Scientist: Which surface does this 77-residue minibinder cover on its target, the bacterial exodeoxyribonuclease 7 small subunit?

The target is MKIEEDLKKLEEITTRLEKDDLPLDEAISLFEEGLSLAASVKKGLEEARLRIEKAVEETKGTFSLEPFDLS

The starting binder is DSDRIDEALARFAMVVLALFVAFARKAPKSDRKKLKERMEKYVDRFMDRYGDELDDIRDPVEERFEAEMEVLDELID

Predicted complex (target, then binder):
Amino acid sequence: MKIEEDLKKLEEITTRLEKDDLPLDEAISLFEEGLSLAASVKKGLEEARLRIEKAVEETKGTFSLEPFDLS
Amino acid sequence: DSDRIDEALARFAMVVLALFVAFARKAPKSDRKKLKERMEKYVDRFMDRYGDELDDIRDPVEERFEAEMEVLDELID
Repeated sequence: MKIEEDLKKLEEITTRLEKDDLPLDEAISLFEEGLSLAASVKKGLEEARLRIEKAVEETKGTFSLEPFDLS
Repeated sequence: DSDRIDEALARFAMVVLALFVAFARKAPKSDRKKLKERMEKYVDRFMDRYGDELDDIRDPVEERFEAEMEVLDELID
């Protein structure tokens, strides 16, 4: 999704930074772009983790209200 | 599912470390020590928070973190 897209962009920035002929000014700009993407990806991952934890908690409540598997 | 999020977090951590190392190779020597300090804090917090949840990938992740930190140590010296 968006997180995977941003991870791909971050990997591409890292690859561009590894080029031998990259001037320092361009390396600084790429690194700053990389840090911005990293902050966005980290925030997105943390939000996704929180949503999963909330959904699991609500599912446990729903399972408590739904009929049990009575064989 | 939380296992997939933890795997994504580990992949993210590896990419962030690669970004720092790639930049450190280009950066002035005065900035390299600060970059290493940021990496150390990130690795410590990541392993403290997620290390036990990584299962099969824990050892490879730690080995990669240690390797990247060694590269930075060499660049600072």

Colleague: It covers a helical, hydrophobic strip with charged edges. From the binder's first helix, Phe12 sits among target Leu7, Leu10, Val41 and Leu45, while Leu19, Phe20 and Phe23 gather around target Phe31. The second helix reaches target Arg49. All structures and binding effects here are computed, not measured.

Scientist: Each round makes substitutions in the incumbent, the best binder so far. Does the p.Arg11Ser, p.Val15Met variant retain less affinity than the start?

Colleague: Yes, it is predicted to retain less. In the first helix, Arg11 forms a salt bridge with target Glu11, and Val15 rests against target Leu10 and Glu11. The variant has no dependable placement. Losing the bridge may matter, but either substitution could be responsible.

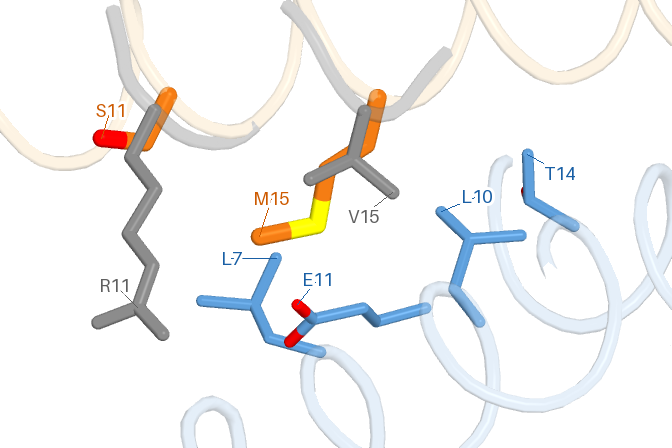
Binder p.Arg11Ser and p.Val15Met, with old side chains gray, new ones orange, and target Leu7, Leu10, Glu11 and Thr14 blue. Dashes in these pictures mark polar contacts in a single prediction; a bond that most other predictions lack is treated as absent in the text.

Scientist: Before I order p.Asp31Ala with p.Lys33Arg, does the pair hurt binding?

Colleague: No, it's essentially neutral in the prediction. Neither second-helix position keeps contact with the target, before or after. The incumbent stays.

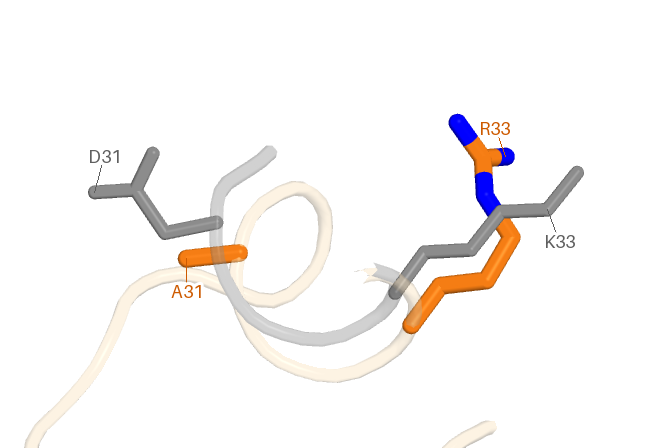
Binder p.Asp31Ala and p.Lys33Arg, with no target residue near enough to draw.

Scientist: In which direction do p.Pro28Gln and p.Tyr50Asn push binding?

Colleague: Downward, as modelled. The binder's loop residue Pro28 touches target Leu24, and its second-helix Tyr50 lies against target Arg49. Trading both rings for polar amides may cost packing, though the variant's position is too uncertain to tell.

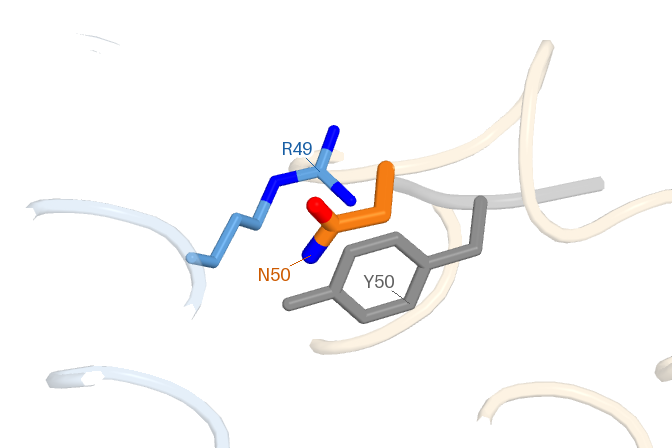
Binder p.Tyr50Asn, overlaid on the earlier pose beside target Arg49.

Scientist: Does binding get worse or better with p.Leu19Tyr?

Colleague: Most likely worse, by the computation. Binder Leu19 nestles among target Leu17, Phe31 and Gly34, in the middle of the strip. No reliable arrangement emerges with tyrosine, whose larger ring and hydroxyl probably suit that nonpolar space poorly.

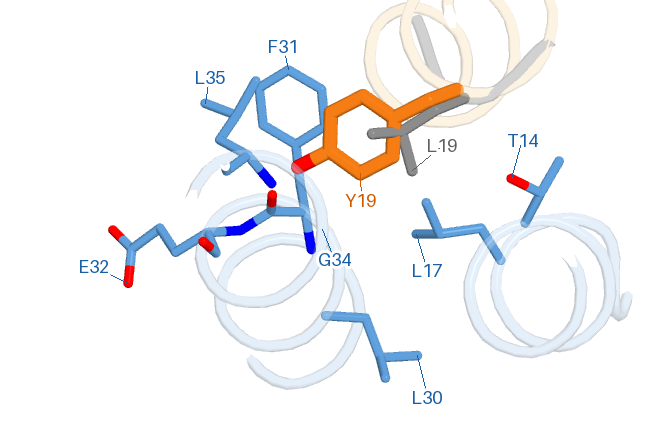
Binder p.Leu19Tyr, overlaid on the earlier pose near target Leu17, Phe31 and Gly34.

Scientist: Is p.Arg11His with p.Pro28Glu an improvement over the incumbent?

Colleague: No, it's a predicted step backward, and the new contacts are unresolved. Histidine, shorter and mostly uncharged, would hardly replace arginine's bridge to target Glu11, while glutamate puts charge where proline meets target Leu24. Either could contribute.

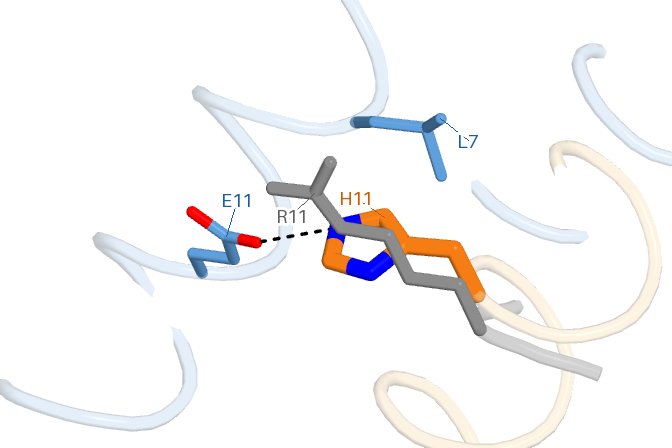
Binder p.Arg11His with target Leu7 and Glu11.

Scientist: Does the p.Lys26Met variant retain less affinity?

Colleague: Yes, its computed affinity is lower. Near the end of the first helix, Lys26 leans on target Ala27 and hydrogen-bonds to the backbone of target Lys19. The methionine variant cannot be placed with confidence. It keeps a long side chain but loses the amino group, suggesting that the hydrogen bond matters.

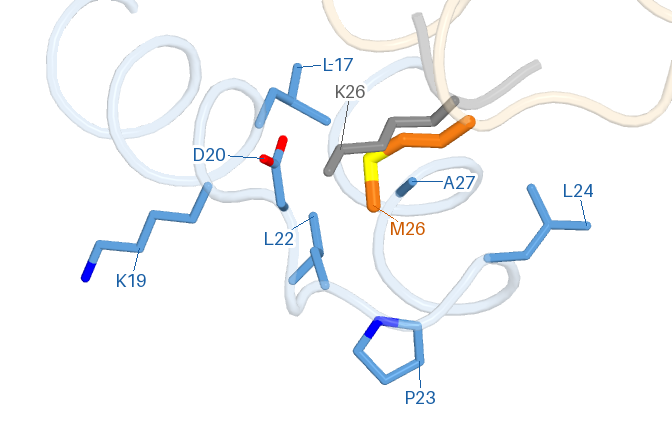
Binder p.Lys26Met with target Leu17, Lys19 and Ala27.

Scientist: Would p.Phe20Tyr with p.Ala22Val hurt binding if I order it?

Colleague: Yes, predicted binding suffers. Binder Phe20 meets target Phe31 and Leu35, and binder Ala22 meets target Leu17. An added hydroxyl among nonpolar groups, or a branched side chain in tight quarters, could explain it, but there is no trustworthy pose to check.

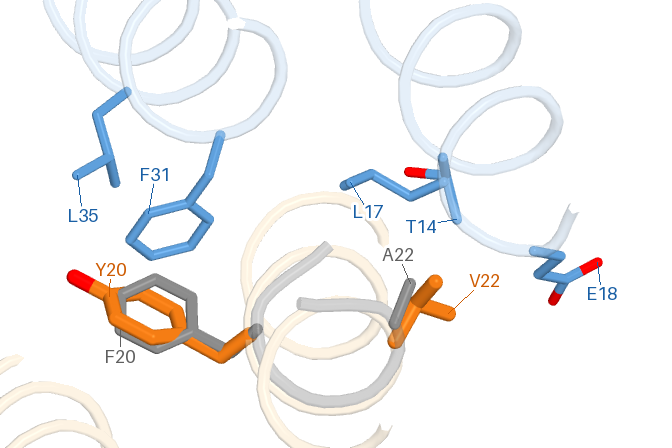
Binder p.Phe20Tyr and p.Ala22Val with target Leu17, Phe31 and Leu35.

Scientist: Which way does p.Ala18Arg push binding?

Colleague: Upward, in the prediction. Ala18, in the first helix, only grazes target Thr14. Arginine lies along that threonine and reaches target Glu18 for a salt bridge. Binder Leu19 also gains contact with target Thr14, and binder Ala22 with target Glu18. A long, positive side chain seems to suit this acidic edge, and the variant becomes the incumbent.

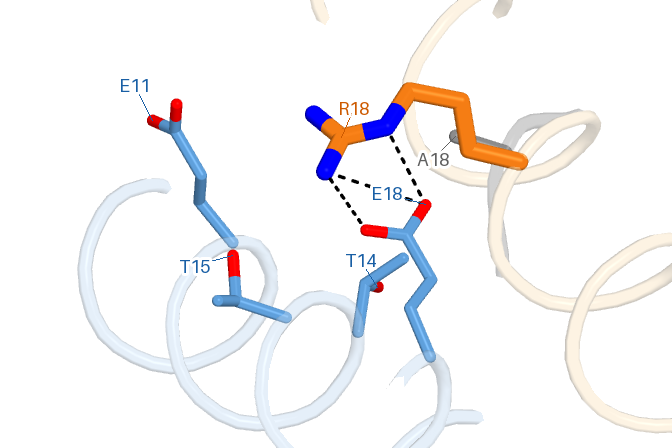
Binder p.Ala18Arg with target Thr14, Thr15 and Glu18.

Scientist: Is binding worse or better with p.Val15Tyr and p.Arg49Gln?

Colleague: Most likely neither, as computed. Tyrosine keeps valine's contacts with target Leu10 and Glu11, reaches target Leu7, and adds a hydrogen bond to target Glu11 and a backbone one with target Thr14. In the second helix, binder Arg49 bridges to target Glu46 but sits near the like-charged target Arg49; glutamine merely brushes target Lys42. Binder Ile5 loses target Arg49, and binder Phe12 loses target Leu7. Gains and losses may cancel, and neither substitution is kept.

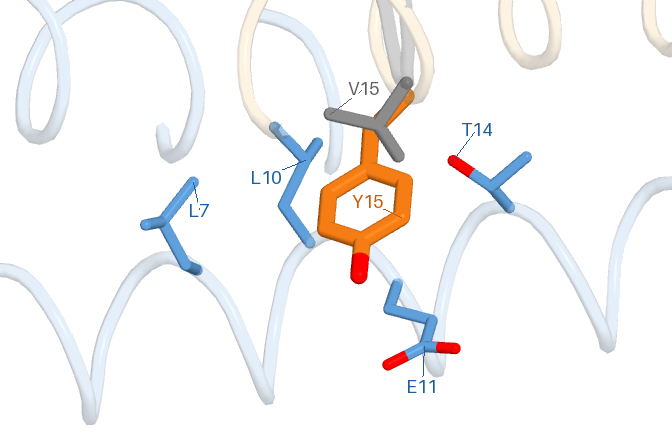
Binder p.Val15Tyr with target Leu7, Leu10, Glu11 and Thr14.

Scientist: Do p.Val16Trp and p.Ala22Tyr improve on the incumbent?

Colleague: No, they're a large predicted step backward. Binder Val16 lightly touches target Leu10 and Ala38, while binder Ala22 fits against target Leu17 and Glu18. Big rings here might hold the helices apart, although the variant yields no credible complex to confirm it.

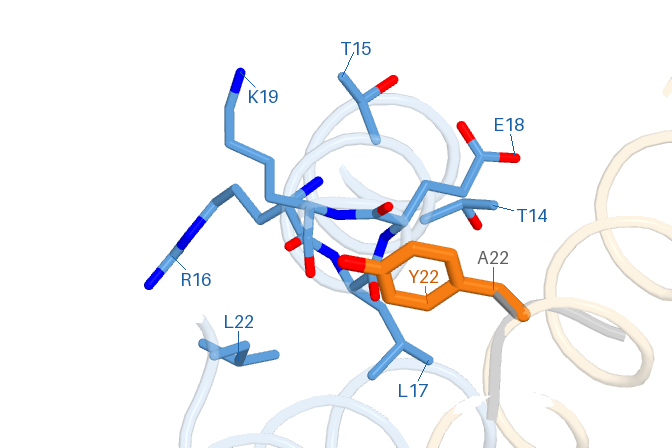
Binder p.Ala22Tyr, overlaid on the earlier pose near target Leu17 and Glu18.

Scientist: Does the p.Phe20Met, p.Lys26Asn variant retain less affinity?

Colleague: Yes, less is expected, and its placement is uncertain. Methionine removes the aromatic ring facing target Phe31 and Leu35. Asparagine may be too short to copy lysine's reach past target Leu17 and Ala27 to the backbone of target Lys19. Their effects can't be separated.

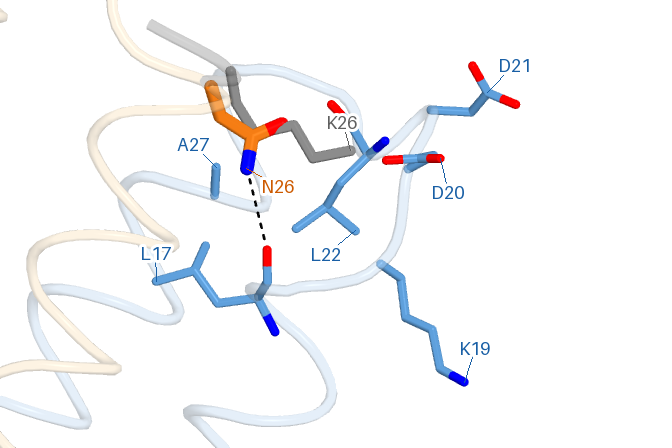
Binder p.Lys26Asn with target Leu17, Lys19 and Ala27.

Scientist: Before p.Ala22Ser goes on the order sheet, does it hurt binding?

Colleague: Yes, modelled binding suffers, with no clear pose. Serine adds only a hydroxyl where alanine meets target Leu17 and Glu18, so this spot appears to want something both small and nonpolar.

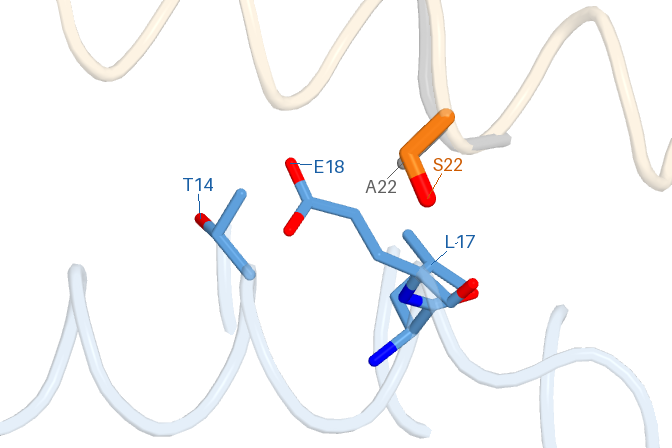
Binder p.Ala22Ser, overlaid on the earlier pose near target Thr14, Leu17 and Glu18.

Scientist: In which direction do p.Ala22His and p.Pro28Lys move binding?

Colleague: Sharply downward, by prediction. Histidine brings bulk and polarity to alanine's spot beside target Leu17, and lysine replaces the rigid proline against target Leu24. Crowding or a looser loop is plausible, but the new contacts can't be established.

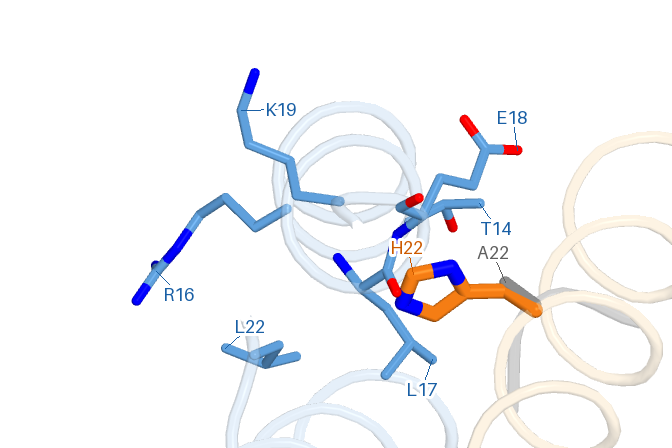
Binder p.Ala22His, overlaid on the earlier pose near target Leu17 and Glu18.

Scientist: Does binding get worse or better with p.Asp1Ser and p.Arg49Glu?

Colleague: Most likely better, as computed, so both carry forward. At the binder's tip, Asp1 skims target Ile52, whereas serine makes no lasting contact. Glutamate removes the repulsion with target Arg49, but swaps the salt bridge to target Glu46 for a like-charge encounter. These contacts don't clearly explain the gain.

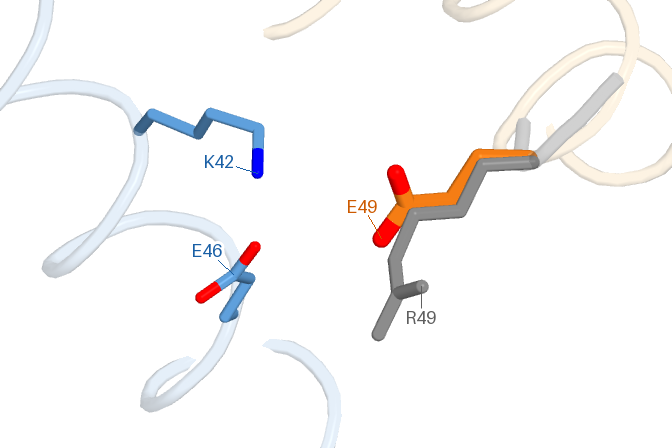
Binder p.Arg49Glu with target Lys42 and Glu46.

Scientist: Is p.Val43Tyr with p.Tyr50Phe an improvement?

Colleague: Yes, a large predicted improvement, and the new incumbent. Binder Tyr50 by now only grazes target Lys42 and Glu46, whereas phenylalanine settles against target Leu45, Glu46 and Arg49. Binder Glu49 gains packing with target Glu46, though binder Phe20 loses target Leu35. Dropping the hydroxyl may let the ring seat more closely. Binder position 43 has no steady contact either way, but could contribute indirectly.

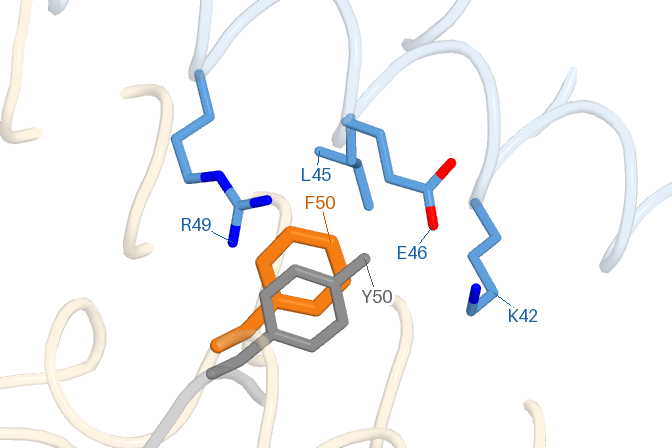
Binder p.Tyr50Phe with target Lys42, Leu45, Glu46 and Arg49.

Scientist: Does the p.Leu9Pro, p.Arg18Ser variant retain less affinity?

Colleague: Yes, it is predicted to. Binder Arg18 lies along target Thr14, hydrogen-bonds to target Thr15 and bridges to target Glu18; serine just brushes that Thr14. Binder Val15 and Leu19 also lose target Thr14, and binder Ala22 loses target Glu18. Proline keeps leucine's contact with target Leu45 but tends to disrupt helices, so both substitutions may cost something.

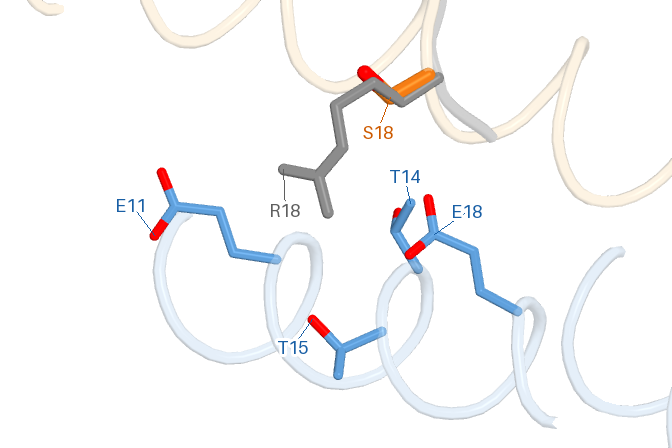
Binder p.Arg18Ser with target Thr14, Thr15 and Glu18.

Scientist: Before I order p.Val15Thr with p.Ala22His, does that hurt binding?

Colleague: Yes, predicted binding suffers badly, and the binder sits differently. Its position 15 shifts from target Leu10, Glu11 and Thr14 to target Thr14, Leu17 and Glu18. Histidine gives up alanine's packing and hydrogen-bonds to the backbone of target Asp20, perhaps because it cannot fit the original space.

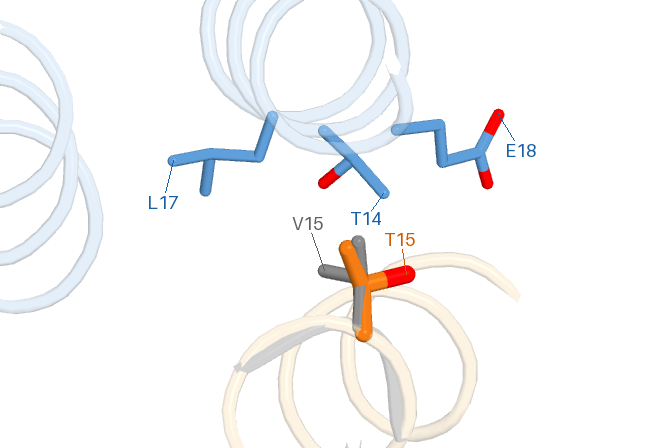
Binder p.Val15Thr near target Thr14, Leu17 and Glu18, with the old binder overlaid on the new pose.

Scientist: Which way do p.Ser2Glu and p.Val15Thr push binding?

Colleague: Nowhere; predicted binding stays about level, and the incumbent stands. Binder position 2 makes no steady contact in either form. Threonine, shaped like valine, keeps target Leu10, Glu11 and Thr14. Binder Leu19 gains target Leu17 while binder Phe12 loses target Leu7. This tolerance points to histidine as the likelier cause of the previous round's drop.

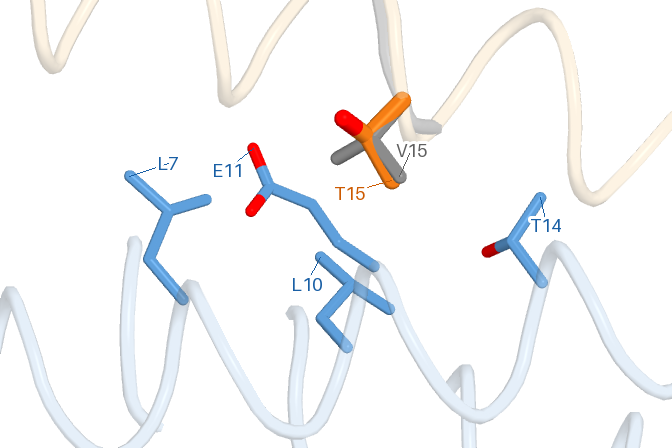
Binder p.Val15Thr with target Leu7, Leu10, Glu11 and Thr14.

Scientist: Which design is best overall?

Colleague: The one carrying p.Asp1Ser, p.Ala18Arg, p.Val43Tyr, p.Arg49Glu and p.Tyr50Phe. It is predicted to bind far better than the start, with a confidently modelled interface.

Its sequence is SSDRIDEALARFAMVVLRLFVAFARKAPKSDRKKLKERMEKYYDRFMDEFGDELDDIRDPVEERFEAEMEVLDELID

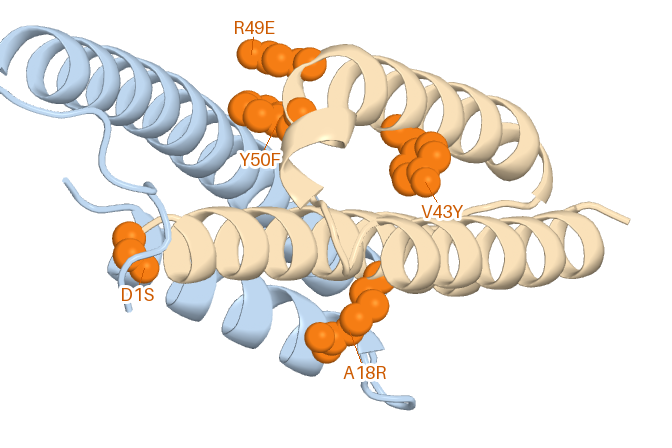
The final complex, with the target pale blue, the binder pale orange, and side chains that differ from the start as orange spheres.

Scientist: What does this target want from a binder?

Colleague: The predictions favor a hydrophobic first-helix face, with binder Phe12 between target Leu10 and Leu45, and binder Leu19, Phe20 and Phe23 around target Phe31. Phe12 and Phe23 are never varied, so their importance rests on contacts alone. At the edges, they favor long, positive binder side chains: Arg18 reaching target Glu18, Lys26 reaching the target's loop backbone, and probably Arg11 pairing with target Glu4 and Glu11.

On the binder's second helix, they favor Phe50 against target Leu45 and Arg49, and Glu49, which bridges to target Lys42 in the final design, though each arrives with another substitution. Binder position 15 appears to tolerate tyrosine or threonine. The predictions argue against tyrosine at binder position 19, against stripping the positive edge residues, and against adding bulk or polarity at binder Ala22, where every variant tried fares worse.